# Designing a nanobody against a Sphingomonas GAF domain-containing protein

Target, a GAF domain-containing protein from Sphingomonas: MSISFYSVASKPDNESDREKSIARTGILAEPHQEKFHSILDCVRGALHARAAAITIVYQDSTYLVSALGFDAGIYKRSSSLCAHTILSPDSLTVVPDTAADERFAGNPYVDTIEGIRFYIAAPLLDENGAALGALCAFDQKAREVVTEEDRAVLWELKIKAEAIVNSIRGDGEEIPKETLVAPTGVSEAER

Starting nanobody (numbered sequentially, not by an antibody scheme): QVQLVESGGGLVQPGGSLRLSCAASGITGKVLATGWYRQAPGKQRELVARSYGDLIEVYADSVKGRFTISRDNDKSTVYLQMNSLKPEDTAVYYCNIRIDDEETGDVYDSWGQGTQVTVSS

All structures and binding outcomes here were computed rather than measured.

## 1. G105F

The predicted affinity of the G105F variant was about the same as that of the starting design, the first incumbent. Binder Gly105, in CDR3, had only grazed target Arg50. Phenylalanine lay against target Arg50 and Gly69, and binder Arg98 gained a hydrogen bond to target His48. The added contacts brought no evident benefit, and the edit was not kept.

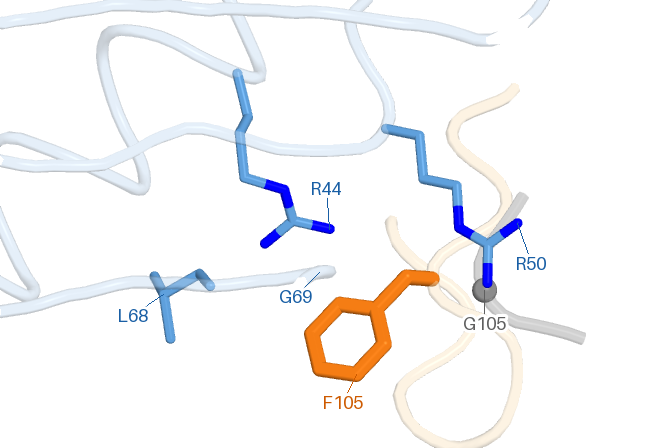
G105F near target Arg44, Arg50 and Gly69, with the old side chain in gray, the new one in orange and target residues in blue. In every panel, a dashed line is a polar contact in that particular model; the text goes by what most predictions agree on, which may be fewer bonds.

## 2. V107L

For V107L, the prediction was essentially no change from the incumbent. Binder Val107, in CDR3, rested against His48 in a target loop. The longer leucine also reached target Ala49 and made a backbone hydrogen bond to His48, to which binder Arg98 now bonded too. Either aliphatic side chain appeared adequate, and valine stayed.

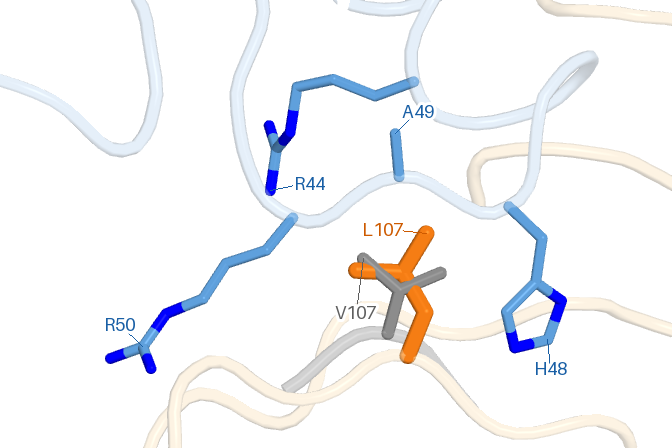
V107L beside target His48, Ala49 and Arg50.

## 3. L32D

The L32D edit was predicted to be detrimental and was discarded. Binder Leu32, in CDR1, covered Asp41, Arg44 and Gly45 on a target helix, whereas aspartate touched only Gly45. Binder Lys30 lost its packing against target Asp41, and binder Tyr52 left target Cys42 and Gly45.

In the shifted pose, the binder's own Arg50 formed a salt bridge with target Glu149, Tyr52 hydrogen-bonded to that glutamate, and binder Leu55 met target Leu157. These gains apparently did not make up for replacing a hydrophobic cover with a short carboxylate.

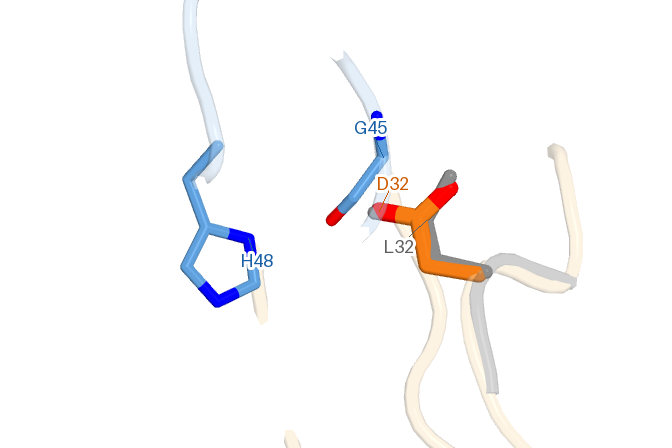
L32D near target Gly45 and His48, with the old binder superimposed on the new pose.

## 4. G105E

The G105E variant's computed affinity roughly matched the incumbent's. Glutamate contacted target Arg50 more fully than binder Gly105 had, and the hydrogen bond from binder Arg98 to target His48 appeared again. Although the charges were complementary, no salt bridge formed with Arg50. Glycine was retained.

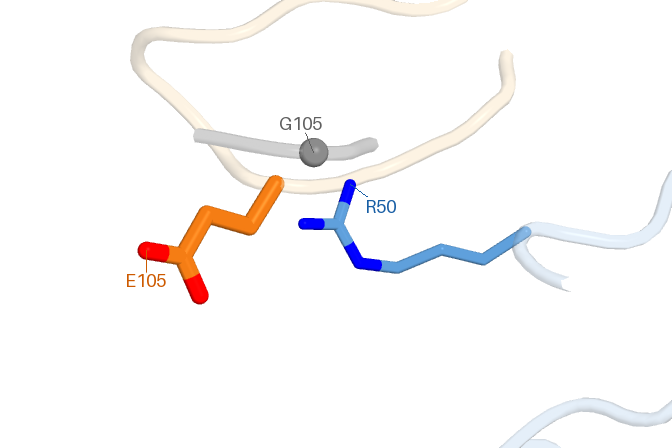
G105E beside target Arg50.

## 5. L32I

For L32I, the prediction was a large regression from the incumbent. Binder Leu32 had lain across target Asp41, Arg44 and Gly45, but with isoleucine the complex could not be placed reliably. Isoleucine is just as hydrophobic but branches closer to the backbone, which suggested that shape mattered here. Leucine stayed.

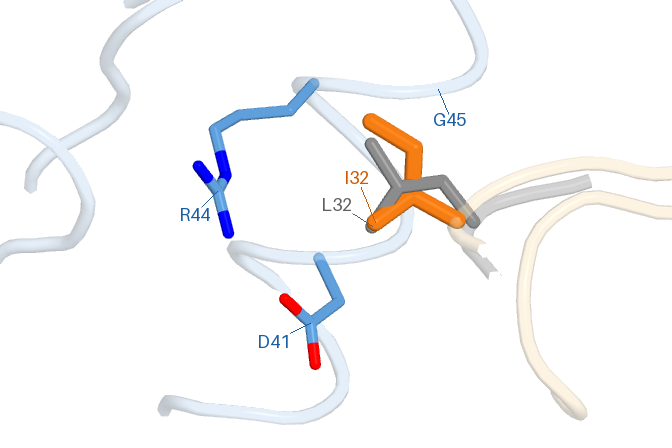
L32I with target Asp41, Arg44 and Gly45.

## 6. R98L

The R98L edit was judged strongly detrimental to predicted binding and was dropped. Binder Arg98, in CDR3, lay against target Gly45 and His48 and hydrogen-bonded to the Gly45 backbone. Leucine touched both residues but could not supply that bond. Binder Asp109 gained a hydrogen bond to target His48, yet placing a nonpolar group beside these polar atoms probably cost more.

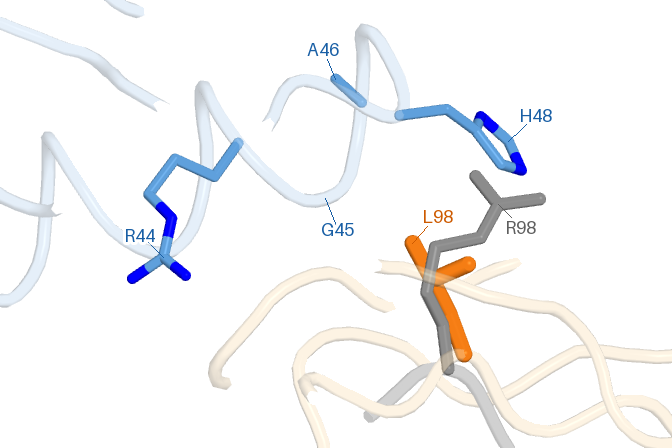
R98L near target Gly45, Ala46 and His48.

## 7. K30E/V58I

The K30E/V58I variant's predicted affinity was far lower than the incumbent's. In CDR1, binder Lys30 had formed a salt bridge with target Asp41, and glutamate put a like charge beside it instead. In CDR2, binder Val58 had skimmed target Glu149 and Val153, while isoleucine settled against Glu149. Charge repulsion was the more plausible cause, but neither edit was tested alone. Both were discarded.

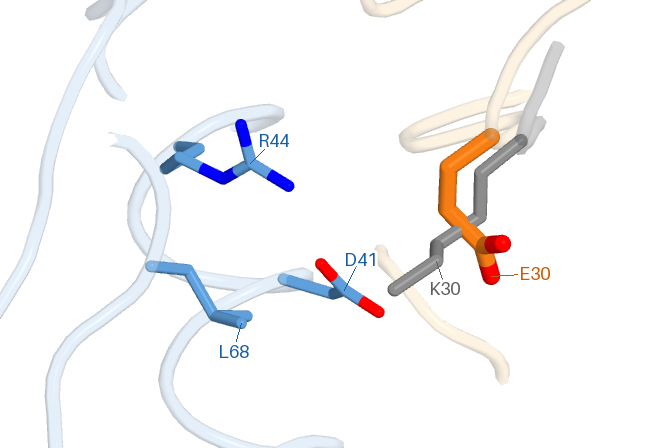
K30E near target Asp41, Arg44 and Leu68.

## 8. G53W

For G53W, the prediction was a regression from the incumbent. Binder Gly53, in CDR2, made only slight contact with target Cys42. Tryptophan spread over target Ser38, Asp41 and Cys42, and binder Ile56 also reached Cys42. The added contacts did not explain the loss, although the large ring may have crowded the helix or strained a loop that needed glycine's flexibility. Glycine stayed.

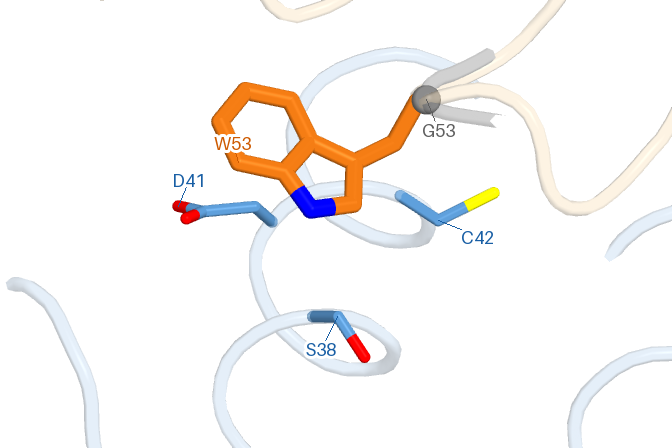
G53W against target Ser38, Asp41 and Cys42.

## 9. V58N/R98S

The V58N/R98S pair proved inconsequential in the prediction and was not kept. Binder Asn58 stayed at the fringe of target Glu149 and Val153, as valine had. Binder Ser98 gave up arginine's contacts with target Gly45 but hydrogen-bonded to target His48, while binder Asp109 both touched and bonded to that histidine.

The Asp109 bond had also appeared with R98L, so it could not account for the difference alone. The comparison suggested that position 98 needed a hydrogen-bonding side chain, though not necessarily a charged one.

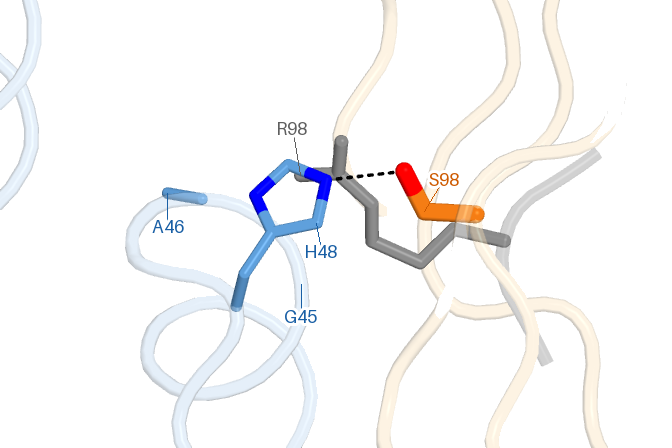
R98S near target Gly45, Ala46 and His48.

## 10. D100V

The D100V variant's predicted affinity was higher than the incumbent's, and it became the new incumbent. Binder Asp100, in CDR3, had lain against target Arg44 and formed a salt bridge with it, whereas valine only brushed the arginine. The contacts alone did not explain the gain. A carboxylate must shed water to enter an interface, and this salt bridge may not have repaid that cost.

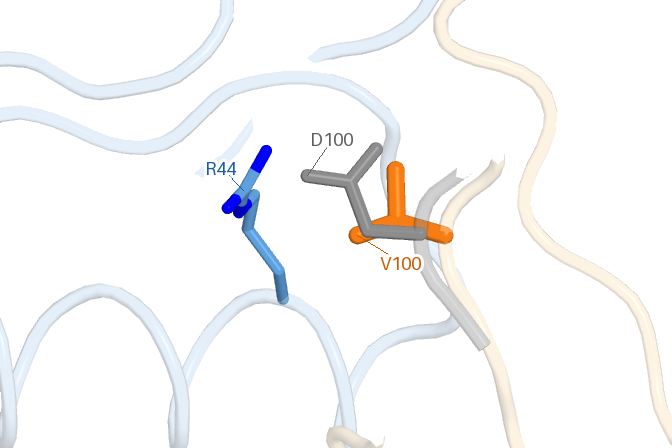
D100V beside target Arg44.

## 11. D106Y

For D106Y, the prediction was a step down from the incumbent. Binder Asp106, in CDR3, had formed a salt bridge with target Arg50 in the starting design but by now made only glancing contact. Tyrosine found no lasting partner on the target. So small a change in contacts left the cause unclear, although a negative charge near Arg50 may still have helped. Aspartate was retained.

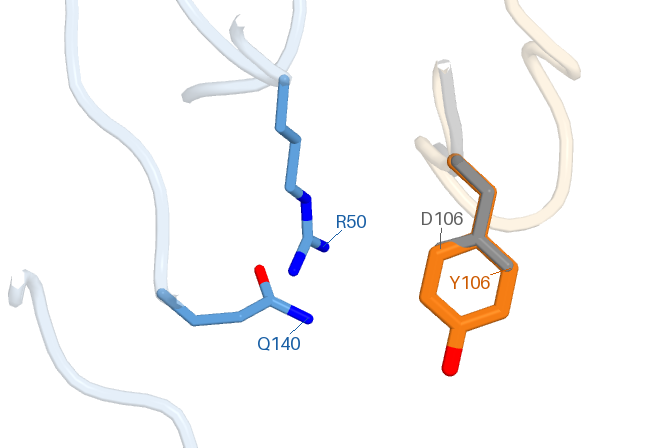
D106Y with target Arg50 and Gln140.

## 12. L32N

The L32N edit was predicted to be severely detrimental and was dropped. No dependable pose emerged to replace the one in which binder Leu32 covered target Asp41, Arg44 and Gly45. Asparagine branches at the same carbon as leucine but ends in a polar amide, so a similar outline seemed insufficient without hydrophobic character.

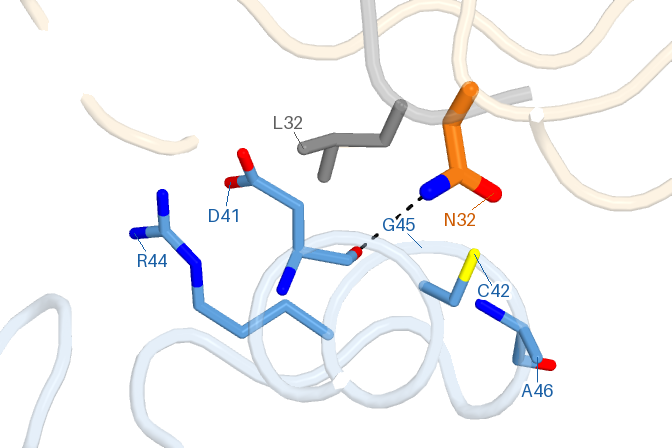
L32N with target Asp41, Cys42, Arg44 and Gly45.

## 13. E103D

The E103D variant's modelled affinity was about equal to the incumbent's. Neither glutamate nor aspartate at this binder CDR3 position made consistent contact with the target. Shortening the side chain while preserving its charge probably left the interface undisturbed, and glutamate stayed.

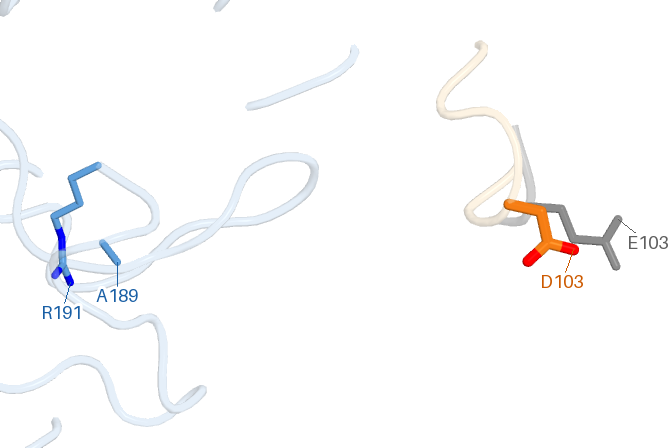
E103D with target Ala189 and Arg191.

## 14. L32Y

For L32Y, the prediction was a steep decline from the incumbent. As with isoleucine and asparagine, the binder could not be positioned with confidence. Tyrosine's rigid ring may have been too large for the space that binder Leu32 filled between target Asp41, Arg44 and Gly45. Leucine was again retained.

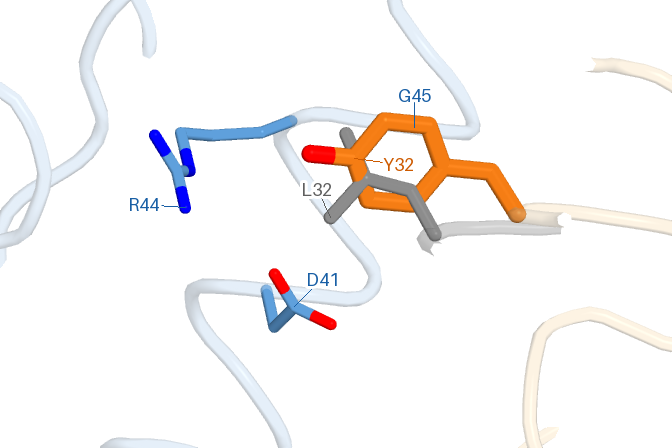
L32Y with target Asp41, Arg44 and Gly45.

## 15. I99T/G105N

The I99T/G105N pair was predicted to be beneficial, and both CDR3 edits joined D100V in the incumbent. Binder position 99 had no persistent target contact as either isoleucine or threonine. Binder Asn105 went beyond glycine's light touch on target Arg50, lying against Arg50 and Gly69 and hydrogen-bonding to target Arg44.

Phenylalanine had reached Arg50 and Gly69 without benefit, albeit in an earlier background, so the hydrogen bond was an attractive explanation. Thr99 might also have altered the loop's shape, however, and neither edit could be credited alone.

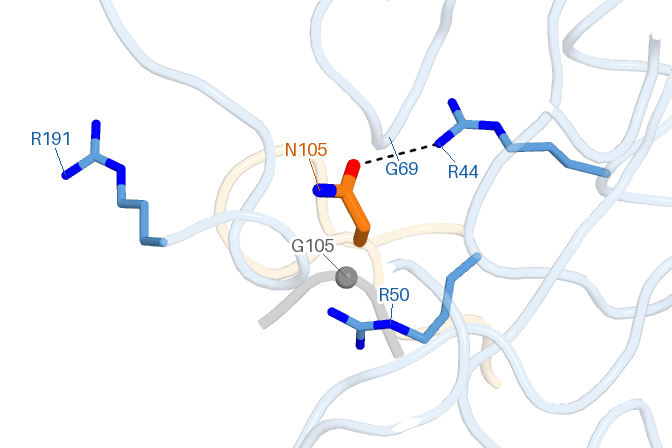
G105N among target Arg44, Arg50 and Gly69.

## 16. A33T

The A33T variant's computed affinity exceeded the incumbent's, and the edit was carried forward. Binder Ala33, in CDR1, had made no regular contact with the target. Threonine reached target Gly45, while binder Tyr52 lost its contact there. Glycine leaves a shallow hollow on a helix surface, and the slightly larger threonine may have fitted it more closely than the tyrosine had.

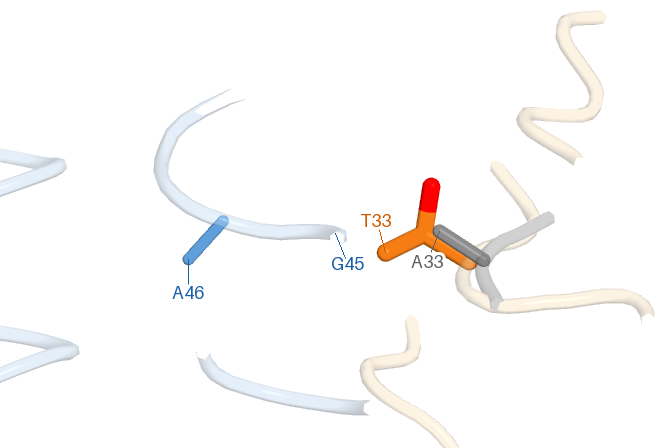
A33T beside target Gly45 and Ala46.

## 17. V58N

For V58N, now tested alone, the prediction was no appreciable change from the incumbent. Like binder Val58, asparagine only skimmed target Glu149 and Val153. This CDR2 position seemed too peripheral for its polarity to matter, consistent with the earlier V58N/R98S result. Valine stayed.

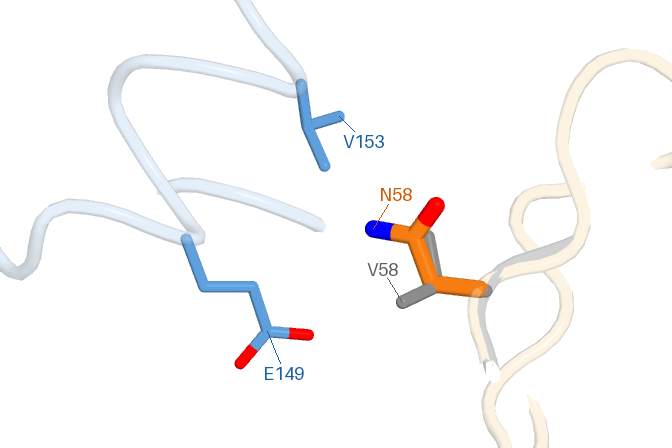
V58N near target Glu149 and Val153.

## 18. V100E

The V100E edit was detrimental in the prediction and was not adopted. In the incumbent, binder Val100 now rested against target Arg44. Glutamate formed a salt bridge with that arginine, but binder Asn105 lost its hydrogen bond to Arg44 and its packing against target Arg50. Binder Lys30 also ended up near Arg44, a like charge. The bridge apparently came at its neighbors' expense, and valine had now been favored over both acidic residues.

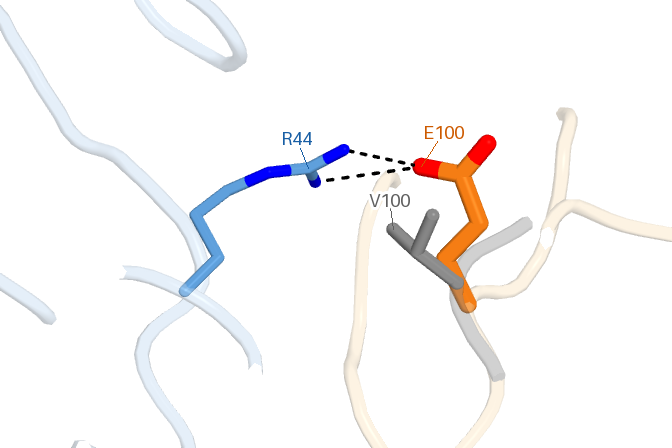
V100E beside target Arg44.

## The best design and what the target favored

The best design overall carried A33T/I99T/D100V/G105N. It was predicted to bind far better than the starting nanobody, with a confidently modelled interface.

Final nanobody: QVQLVESGGGLVQPGGSLRLSCAASGITGKVLTTGWYRQAPGKQRELVARSYGDLIEVYADSVKGRFTISRDNDKSTVYLQMNSLKPEDTAVYYCNIRTVDEETNDVYDSWGQGTQVTVSS

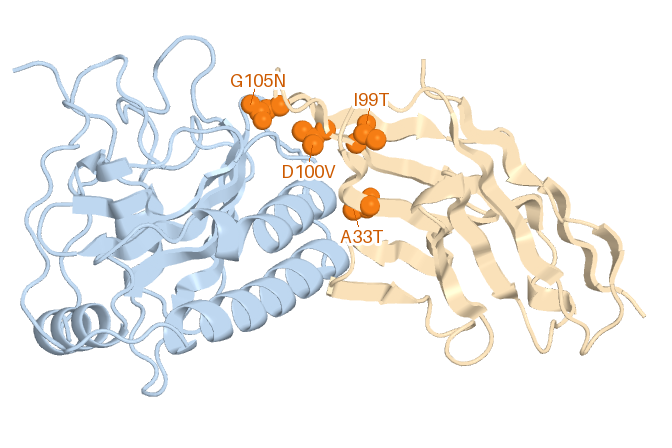
The whole final complex, with the target in pale blue, the binder in pale orange and the side chains that differ from the start as orange spheres.

The predictions favored a close fit to the target helix bearing Asp41, Arg44 and Gly45. Binder position 32 needed leucine, which outperformed polar, beta-branched and aromatic replacements. Threonine at binder position 33 suited target Gly45, and lysine at 30 complemented target Asp41, although the evidence for lysine came from a double edit. Target Arg44 was best served by neutral binder partners: valine at 100 and asparagine at 105, the latter introduced together with Thr99.

Around target Gly45 and His48, the predictions favored a hydrogen-bonding side chain at binder position 98, supported by an aliphatic residue at 107 and by the bond from binder Asp109 to His48. The backbone of binder Thr104 bonded to target Arg50. In CDR2, Tyr52, Leu55 and Ile56 supplied a largely hydrophobic surface for target Ile39, Cys42, Ala46, Val153, Glu156, Leu157 and Lys160, but these binder residues were never varied.

The binder edits to avoid, according to the predictions, were replacing Leu32, placing leucine at 98, introducing bulky aromatics at 53 or 106, and using an acidic side chain at 100 or, probably, at 30. Extra contacts and salt bridges were not enough in themselves to improve predicted binding.